The target is a copper amine oxidase-like N-terminal domain-containing protein from Caldisericota.

Target sequence: MPVNFIPKTKIVLQVGNSVALVNDKTVKLDASPKIVKDRTLVPLRFIAEAFGADVQWNSVFKLVIIKLQDKEIILQIGTSYASVGDKKYILDTAPIIDKGYTMVPIRFIAEALNSSVEWDSTTKTVTIVYPK

Starting minibinder sequence: ESIETKADKIRKLLLEIKEKEDGKKYVIKHSVFTDKDGNPVFEFRFRGKNGTIYAMFIEAKNEEELKELIKTLEEAVKEINEQ

Structure prediction before any mutation:
Amino acid sequence: MPVNFIPKTKIVLQVGNSVALVNDKTVKLDASPKIVKDRTLVPLRFIAEAFGADVQWNSVFKLVIIKLQDKEIILQIGTSYASVGDKKYILDTAPIIDKGYTMVPIRFIAEALNSSVEWDSTTKTVTIVYPK
Amino acid sequence: ESIETKADKIRKLLLEIKEKEDGKKYVIKHSVFTDKDGNPVFEFRFRGKNGTIYAMFIEAKNEEELKELIKTLEEAVKEINEQ
Repeated sequence: MPVNFIPKTKIVLQVGNSVALVNDKTVKLDASPKIVKDRTLVPLRFIAEAFGADVQWNSVFKLVIIKLQDKEIILQIGTSYASVGDKKYILDTAPIIDKGYTMVPIRFIAEALNSSVEWDSTTKTVTIVYPK
Repeated sequence: ESIETKADKIRKLLLEIKEKEDGKKYVIKHSVFTDKDGNPVFEFRFRGKNGTIYAMFIEAKNEEELKELIKTLEEAVKEINEQ
């Protein structure tokens, strides 16, 4: 029953570090977080799949489609536009592709994936907890 | 980007849908929102039989261009539904 009991998942990422923590267990990243234009960008697919989402790519239209619980998220590479269910979202910074992986601002993660996100500028660490 | 280029993108998406999907009638949903600079953004989508999503976001220069893009989508949908 997804409405009543979704166990929390905690992800810890660090800028420039290819090792992440998912519920305190180490996992290797193919694309590590990075800072671009004063925004912290994180790998979208890794985070979404760690939260149990289905992630699909449409190469013709450059779409990333995420299905998480009852939400459908659509992001088009080359624009700053996304939809989260029936709501429209405009990203602070357009997504980038790093090593074949879509990188998005951490604010988008909080909004689109119903997550809490904390940034520690001293350690350059992102902590993400789903559900919020 | 010219309206002709934007219209061509719409037509190409619908042709892709017709080529890849075996529908008797295609129902394409669309919506409009405003970006942070006040420009209309035209978005439409179609869900295929295996969960495939076809979608596009197009920024319009003004309301007149937006209306033309919506009309283009509606005409293109009518055409693929007529074969």

All structures and outcomes here are computed predictions, and none has been tested by experiment.

The first candidate carries R45K/F57M. On the binder's second strand, Arg45 forms a salt bridge with the target's Glu72, lies against Ile74 and hydrogen-bonds to Ser83. On its third strand, Phe57 rests on the target's Gln76, Tyr81 and Ala82 and makes a backbone hydrogen bond to Gln76. The candidate scores below the starting design, which remains the running best. No reliable binding arrangement emerges. Flexible methionine may be a poor substitute for a flat ring, although the shorter reach of lysine could also matter.

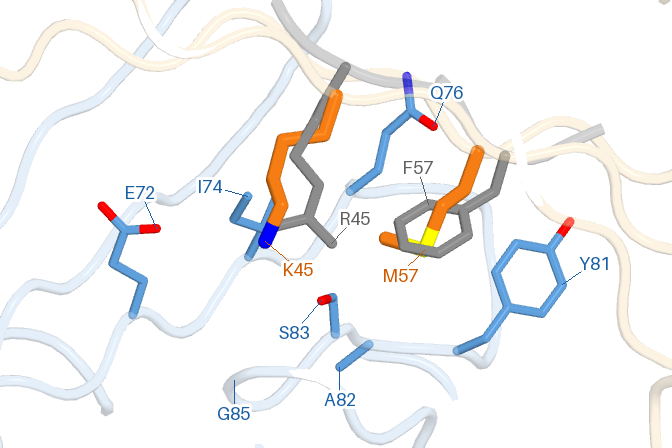
F57M and R45K near target Glu72, Ile74, Gln76, Tyr81 and Ser83, with old side chains gray, new ones orange and target residues blue. These views use one predicted model apiece and draw its polar contacts as dashes; the text goes by what most predictions agree on, which may be fewer bonds.

Next comes T52V, at a third-strand threonine that has no persistent contact with the target. Predicted affinity is essentially unchanged, and the starting design is kept. Valine only grazes the target's Gln56 and Lys67, so exchanging a hydroxyl for a methyl group probably has little to act on.

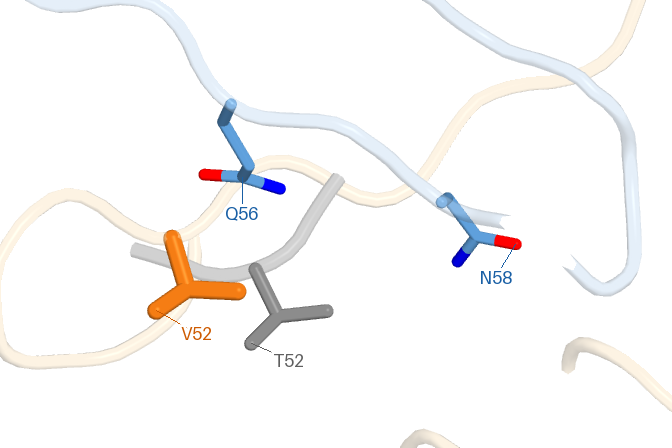
T52V beside target Gln56 and Asn58.

L13M/E59R changes Leu13, which sits on the binder's first helix against the target's Phe61, and Glu59, which hydrogen-bonds from the third strand to the target's Tyr81. The modelled interface improves, and this candidate becomes the running best. Met13 still meets Phe61, and Arg59 still bonds to Tyr81 despite the reversed charge. With the same partners before and after, the contacts do not explain the gain.

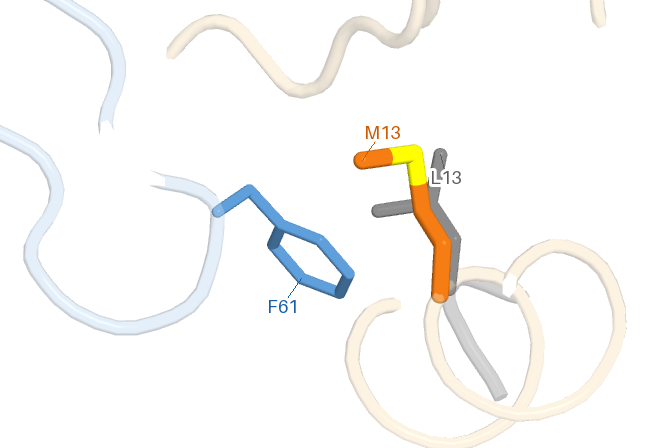
L13M beside target Phe61.

In K36E/E43Q/A55F, two salt bridges are involved. The binder's loop residue Lys36 pairs with the target's Asp92 and touches Ile90, while second-strand Glu43 pairs with the target's Lys88. Ala55, on the third strand, faces the target's Leu63 and Ile74. The calculation strongly disfavors this candidate, and it is dropped. Its placement on the target is uncertain. Glutamate could repel Asp92, glutamine gives up the charge attraction to Lys88, and phenylalanine may not fit where alanine did.

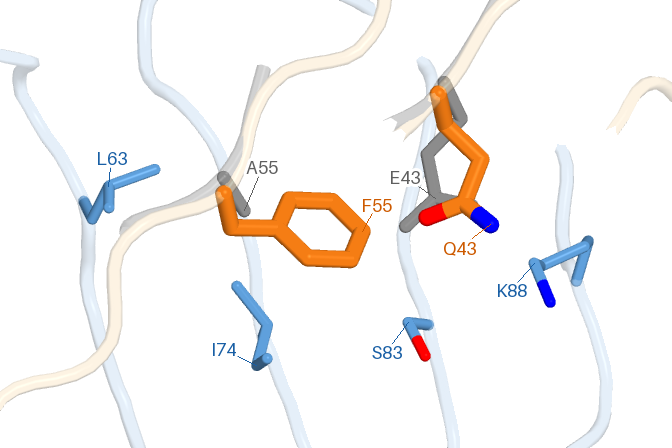
A55F and E43Q among target Leu63, Ile74, Ser83 and Lys88.

M13F/K36N revisits the binder's Met13, against target Phe61, and Lys36, with its contacts to target Ile90 and Asp92. This candidate is expected to be a stronger binder and takes over as the running best. Phe13 meets Phe61, and the binder's Tyr54 now joins it there. Asn36 keeps the Ile90 contact without the salt bridge, so that ion pair appears dispensable. A cluster of aromatic rings around Phe61 is a plausible source of the gain, though the two mutations are not separated.

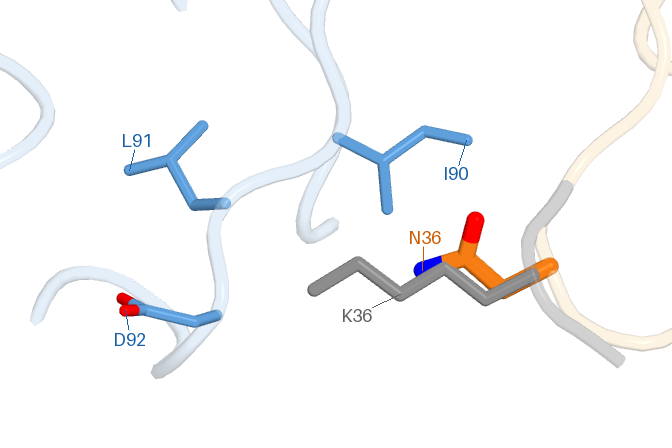
K36N near target Ile90, Leu91 and Asp92.

The mutations V41T/F57A/R59K all lie near the target's Tyr81. The binder's second-strand Val41 leans on it, Phe57 covers it along with Gln76 and Ala82, and Arg59 now just brushes it. Predicted affinity decreases sharply, so the running best stands. The calculation cannot settle on a complex. Removing the Phe57 ring and making position 41 more polar would both reduce the nonpolar cover around Tyr81.

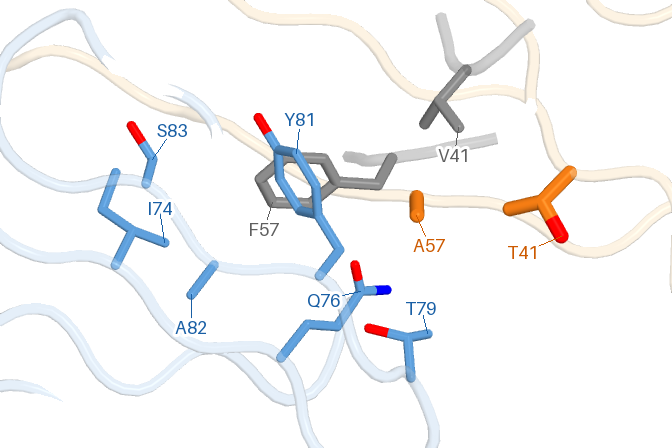
F57A and V41T near target Ile74, Gln76, Tyr81 and Ala82.

F13M/D35N alters the binder's Phe13, against target Phe61, and first-strand Asp35, which hydrogen-bonds to target Tyr81 and touches both Tyr81 and Ile90. It scores far below the running best and is set aside. Met13 retains the Phe61 contact, and Asn35 retains both interactions with Tyr81 but loses Ile90. These small differences hardly account for so large a drop. The ring at 13 or the charge at 35 may matter more than the contacts reveal.

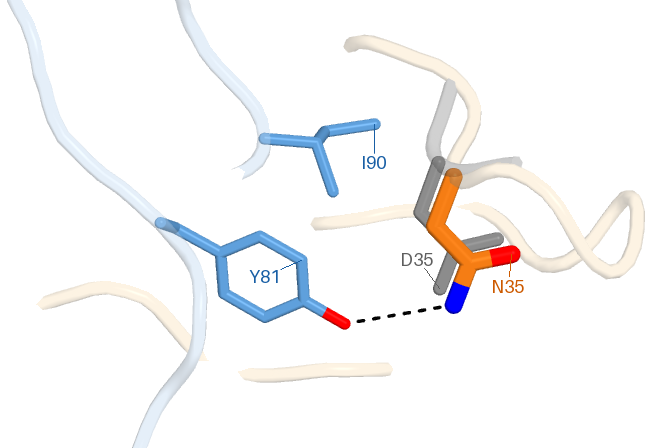
D35N beside target Tyr81 and Ile90.

A55G/M56L/F57V changes a continuous stretch of the binder's third strand. Ala55 touches the target's Leu63, Met56 reaches Phe61, and Phe57 lies across Gln76, Tyr81 and Ala82. The modelled interface deteriorates badly, and none of the mutations is kept. No dependable docking is found. Glycine tends to loosen a strand, and valine covers much less surface than phenylalanine, so both shape and packing may suffer.

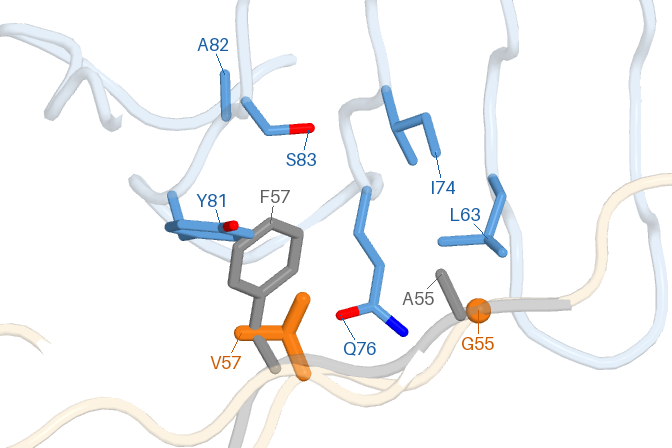
F57V and A55G near target Leu63, Ile74, Gln76 and Tyr81.

F57S is a single mutation of the ring that sits on the target's Gln76, Tyr81 and Ala82. The candidate is expected to be a much weaker binder and is discarded. It has no well-defined position on the target, and here the loss belongs to one residue. Serine could still offer the backbone hydrogen bond, which suggests that the large nonpolar side chain is what holds this site together.

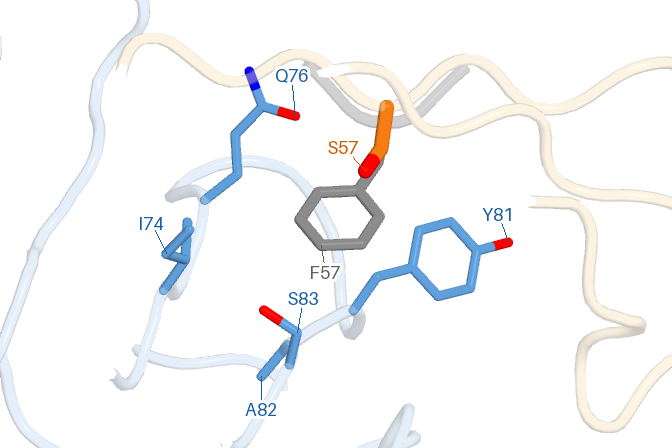
F57S superimposed on the earlier design's pose, near target Ile74, Gln76, Tyr81 and Ala82.

F33Y/F57Y adds a hydroxyl to each of two binder rings: first-strand Phe33, against target Tyr81 and Lys88, and Phe57, against Gln76, Tyr81 and Ala82. This pair is heavily disfavored by the calculation, leaving the running best in place. The complex is again poorly determined. A hydroxyl needs room and a hydrogen-bonding partner, and at least one of these sites may lack them.

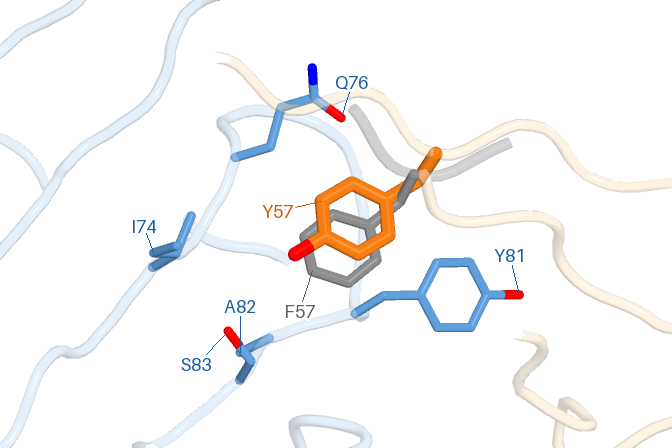
F57Y near target Ile74, Gln76, Tyr81 and Ala82.

In E16I/F44I/R45K, the binder's Glu16 lies on the first helix against the target's Val60 and Phe61, and second-strand Phe44 makes no lasting target contact. Arg45 at this stage hydrogen-bonds to target Ser83 and sits near the like-charged Lys88. Predicted affinity increases, and all three mutations enter the running best. Ile16 contacts Phe61, Ile44 stays out of the interface, and Lys45 lightly touches Glu72 and Ile74. Replacing a charge beside a nonpolar loop with a hydrocarbon may help, as may easing repulsion from Lys88. Lysine is evidently tolerated at 45, which casts suspicion on F57M in the first candidate.

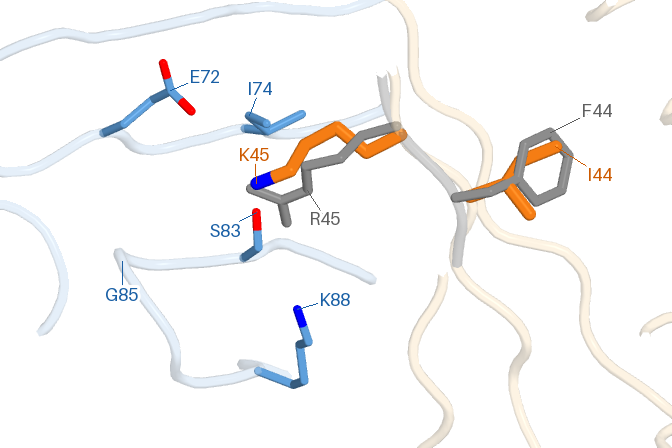
R45K and F44I near target Glu72, Ile74, Ser83 and Lys88.

E43Q/I53H replaces the binder's Glu43, the salt-bridge partner of target Lys88, and third-strand Ile53, which contacts target Ile65, Glu72 and Ile74 and makes a backbone hydrogen bond to Asn58. The candidate scores well below the running best and is not retained. Gln43 hydrogen-bonds to Ser83 and Lys88. His53 keeps the backbone bond and its contacts with Ile65 and Glu72, adding a hydrogen bond to the latter, but leaves Ile74. The new hydrogen bonds apparently do not make up for a lost ion pair and reduced hydrophobic contact.

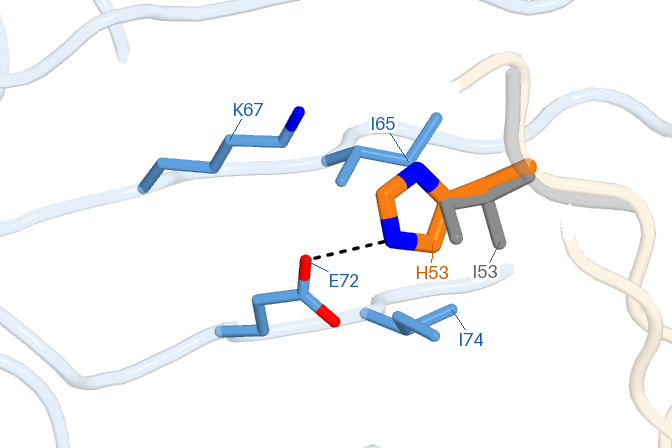
I53H among target Ile65, Lys67, Glu72 and Ile74.

With F13N/D35E, the residues in question are the binder's Phe13, against target Phe61, and Asp35, hydrogen-bonded to and resting on target Tyr81. A steep decrease in predicted affinity follows, and the running best is unchanged. The binder finds no convincing orientation. Asparagine is a small, polar partner for an aromatic ring, and the extra length of glutamate could misplace the carboxylate. Either might be responsible.

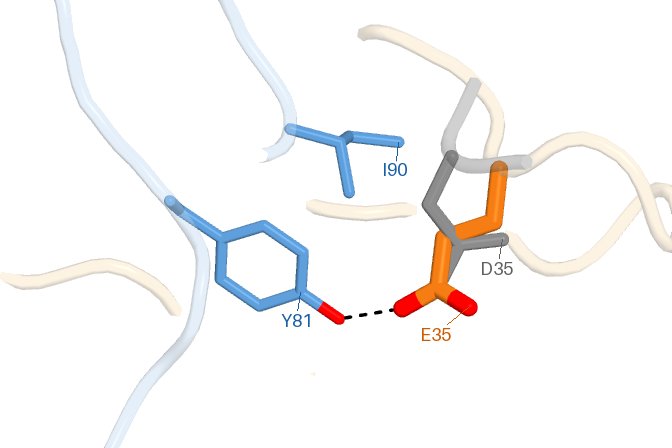
D35E beside target Tyr81 and Ile90.

E43D/M56K shortens the binder's acidic partner for target Lys88 and replaces the methionine that touches target Phe61. The modelled interface deteriorates severely, so both mutations are left behind. The prediction gives no trustworthy complex to inspect. Aspartate may fall short of Lys88, while lysine brings a charge into the nonpolar group around Phe61.

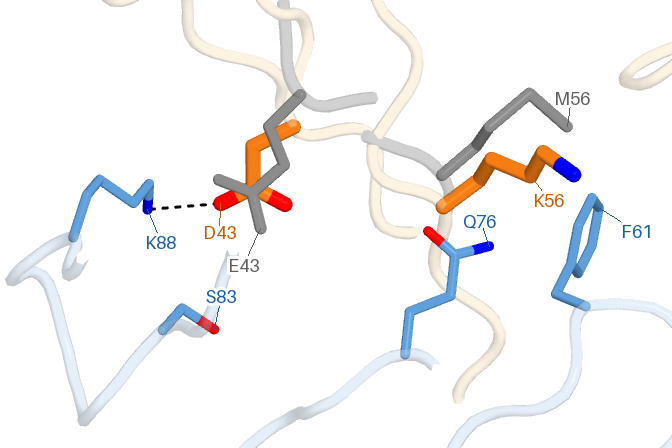
E43D and M56K near target Phe61, Gln76, Ser83 and Lys88.

F33L/R47L/F57L places leucine at three binder positions. Phe33 contacts the target's Tyr81, Lys88 and Ile90, and Phe57 contacts Gln76, Tyr81 and Ala82. Second-strand Arg47 forms a salt bridge with target Glu72, close to the like-charged Lys67. The result is expected to be a far weaker binder and is not carried forward. Its binding mode is unresolved. Leucine is hydrophobic but may not replace the broad face of a ring, and the Glu72 ion pair is sacrificed as well.

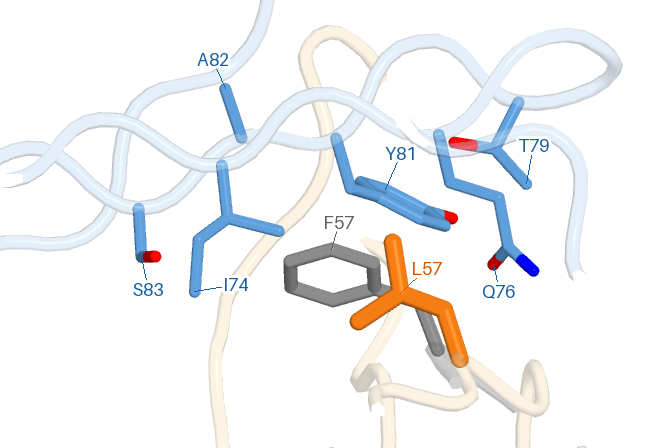
F57L superimposed on the earlier design's pose, near target Gln76, Thr79, Tyr81 and Ala82.

F57W changes only the binder's ring over target Gln76, Tyr81 and Ala82. The calculation favors it, making it the running best. Trp57 keeps those side-chain contacts and extends to Ile74, although the backbone hydrogen bond to Gln76 is no longer seen. Nearby, the binder's Glu43 settles against target Lys88, and Lys45 hydrogen-bonds to Ser83 while coming near Lys88. The larger ring probably fills the site more completely. Together with the serine result, this points to aromatic surface as the main need at 57.

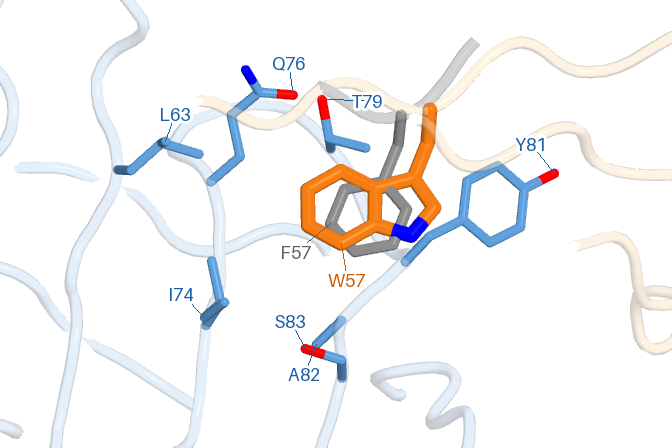
F57W among target Ile74, Gln76, Thr79, Tyr81 and Ala82.

E43T/I53M/Y54E involves the binder's Glu43, paired with target Lys88; Ile53, against target Ile65 and Ile74 and backbone-bonded to Asn58; and third-strand Tyr54, against target Phe61. This combination scores far below the running best and is dropped. Thr43 touches Lys88 without a salt bridge, and Met53 keeps the backbone bond and Ile74 but loses Ile65. Glu54 gains a hydrogen bond to Asn58 while putting a charge beside Phe61. As with E43Q/I53H, an added hydrogen bond seems poor compensation for lost charge pairing and nonpolar contact.

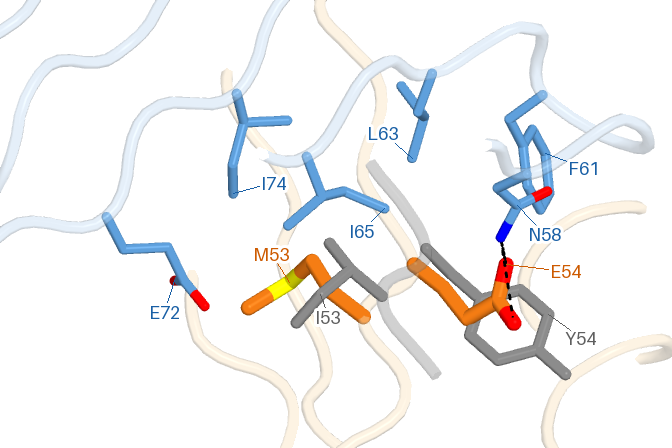
I53M and Y54E near target Asn58, Phe61, Ile65 and Ile74.

F33L/K45Q changes the binder's Phe33, against target Tyr81 and Lys88, and Lys45, which touches target Ile74 and hydrogen-bonds to Ser83 near Lys88. Predicted affinity decreases greatly, and the running best holds. No clear bound arrangement is obtained. Both candidates containing Leu33 fare badly, which is consistent with a need for phenylalanine, but neither tests that mutation alone.

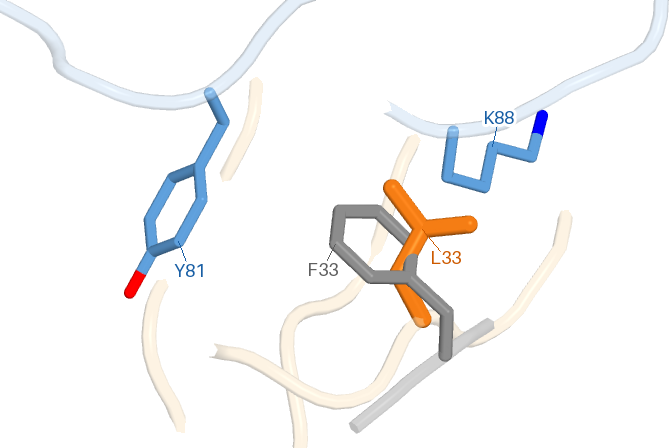
F33L superimposed on the earlier design's pose, beside target Tyr81 and Lys88.

In K20L/F46A/I53V, the binder's first-helix Lys20 only skims the target's Val60, and second-strand Phe46 has no regular target contact. Ile53 lies on target Ile65 and Ile74, with its backbone bonded to Asn58. The modelled interface improves, and the candidate becomes the running best. Leu20 now rests on Val60, a contact that the binder's Ile16 gives up, and Ile17 reaches target Phe61. Ala46 stays clear of the target. Val53 preserves the backbone bond and, unlike histidine or methionine, both isoleucine contacts. A better hydrophobic fit between helix and target loop is a likely contributor, though no mutation is isolated.

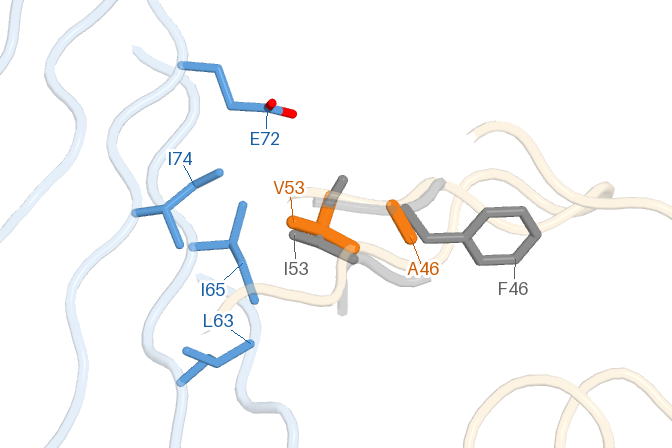
I53V and F46A near target Leu63, Ile65, Glu72 and Ile74.

This is the best design overall. It carries L13F/E16I/K20L/K36N/F44I/R45K/F46A/I53V/F57W/E59R, has a confidently predicted interface and is expected to be a much stronger binder than the starting design.

Final sequence: ESIETKADKIRKFLLIIKELEDGKKYVIKHSVFTDNDGNPVFEIKARGKNGTVYAMWIRAKNEEELKELIKTLEEAVKEINEQ

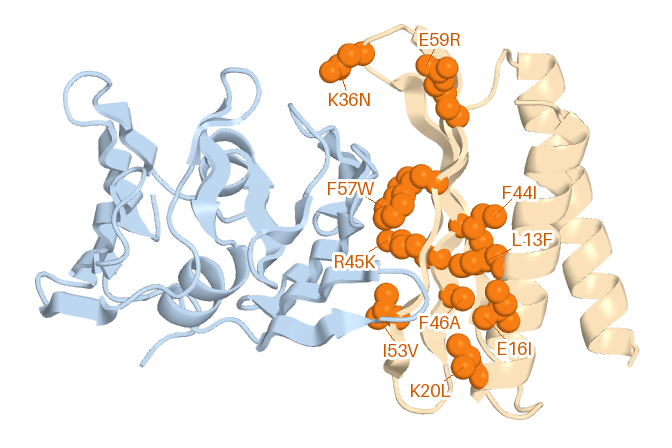
The final complex, with the target pale blue, the binder pale orange and side chains that differ from the start as orange spheres.

The predictions favor a binder that covers two largely nonpolar areas of this target. One runs from the target's Ile74 through Gln76 and Thr79 to Tyr81 and Ala82, and calls for a large aromatic side chain at binder position 57, with tryptophan preferred. The binder's Phe33, Val41 and hydrogen-bonding Asp35 complete the surroundings of Tyr81. The other is the target's Val60 and Phe61 loop, served by hydrophobic binder residues at 13, 16, 17 and 20 and by Tyr54. Between these areas, a branched aliphatic residue at binder position 53 spans target Ile65 and Ile74, and a small alanine at 55 meets Leu63.

Among polar contacts, the favored design keeps binder Glu43 and Ser31 against target Lys88, Arg47 against Glu72, and Lys45 against Ser83. The calculations argue against shrinking residue 57, putting polar or charged side chains next to Phe61, shortening or neutralizing Glu43, and trading hydrophobic contact for extra hydrogen bonds. The advice on position 57 is the firmest, because it rests on single mutations, while the rest is inferred from mutations made together and from the modelled contacts.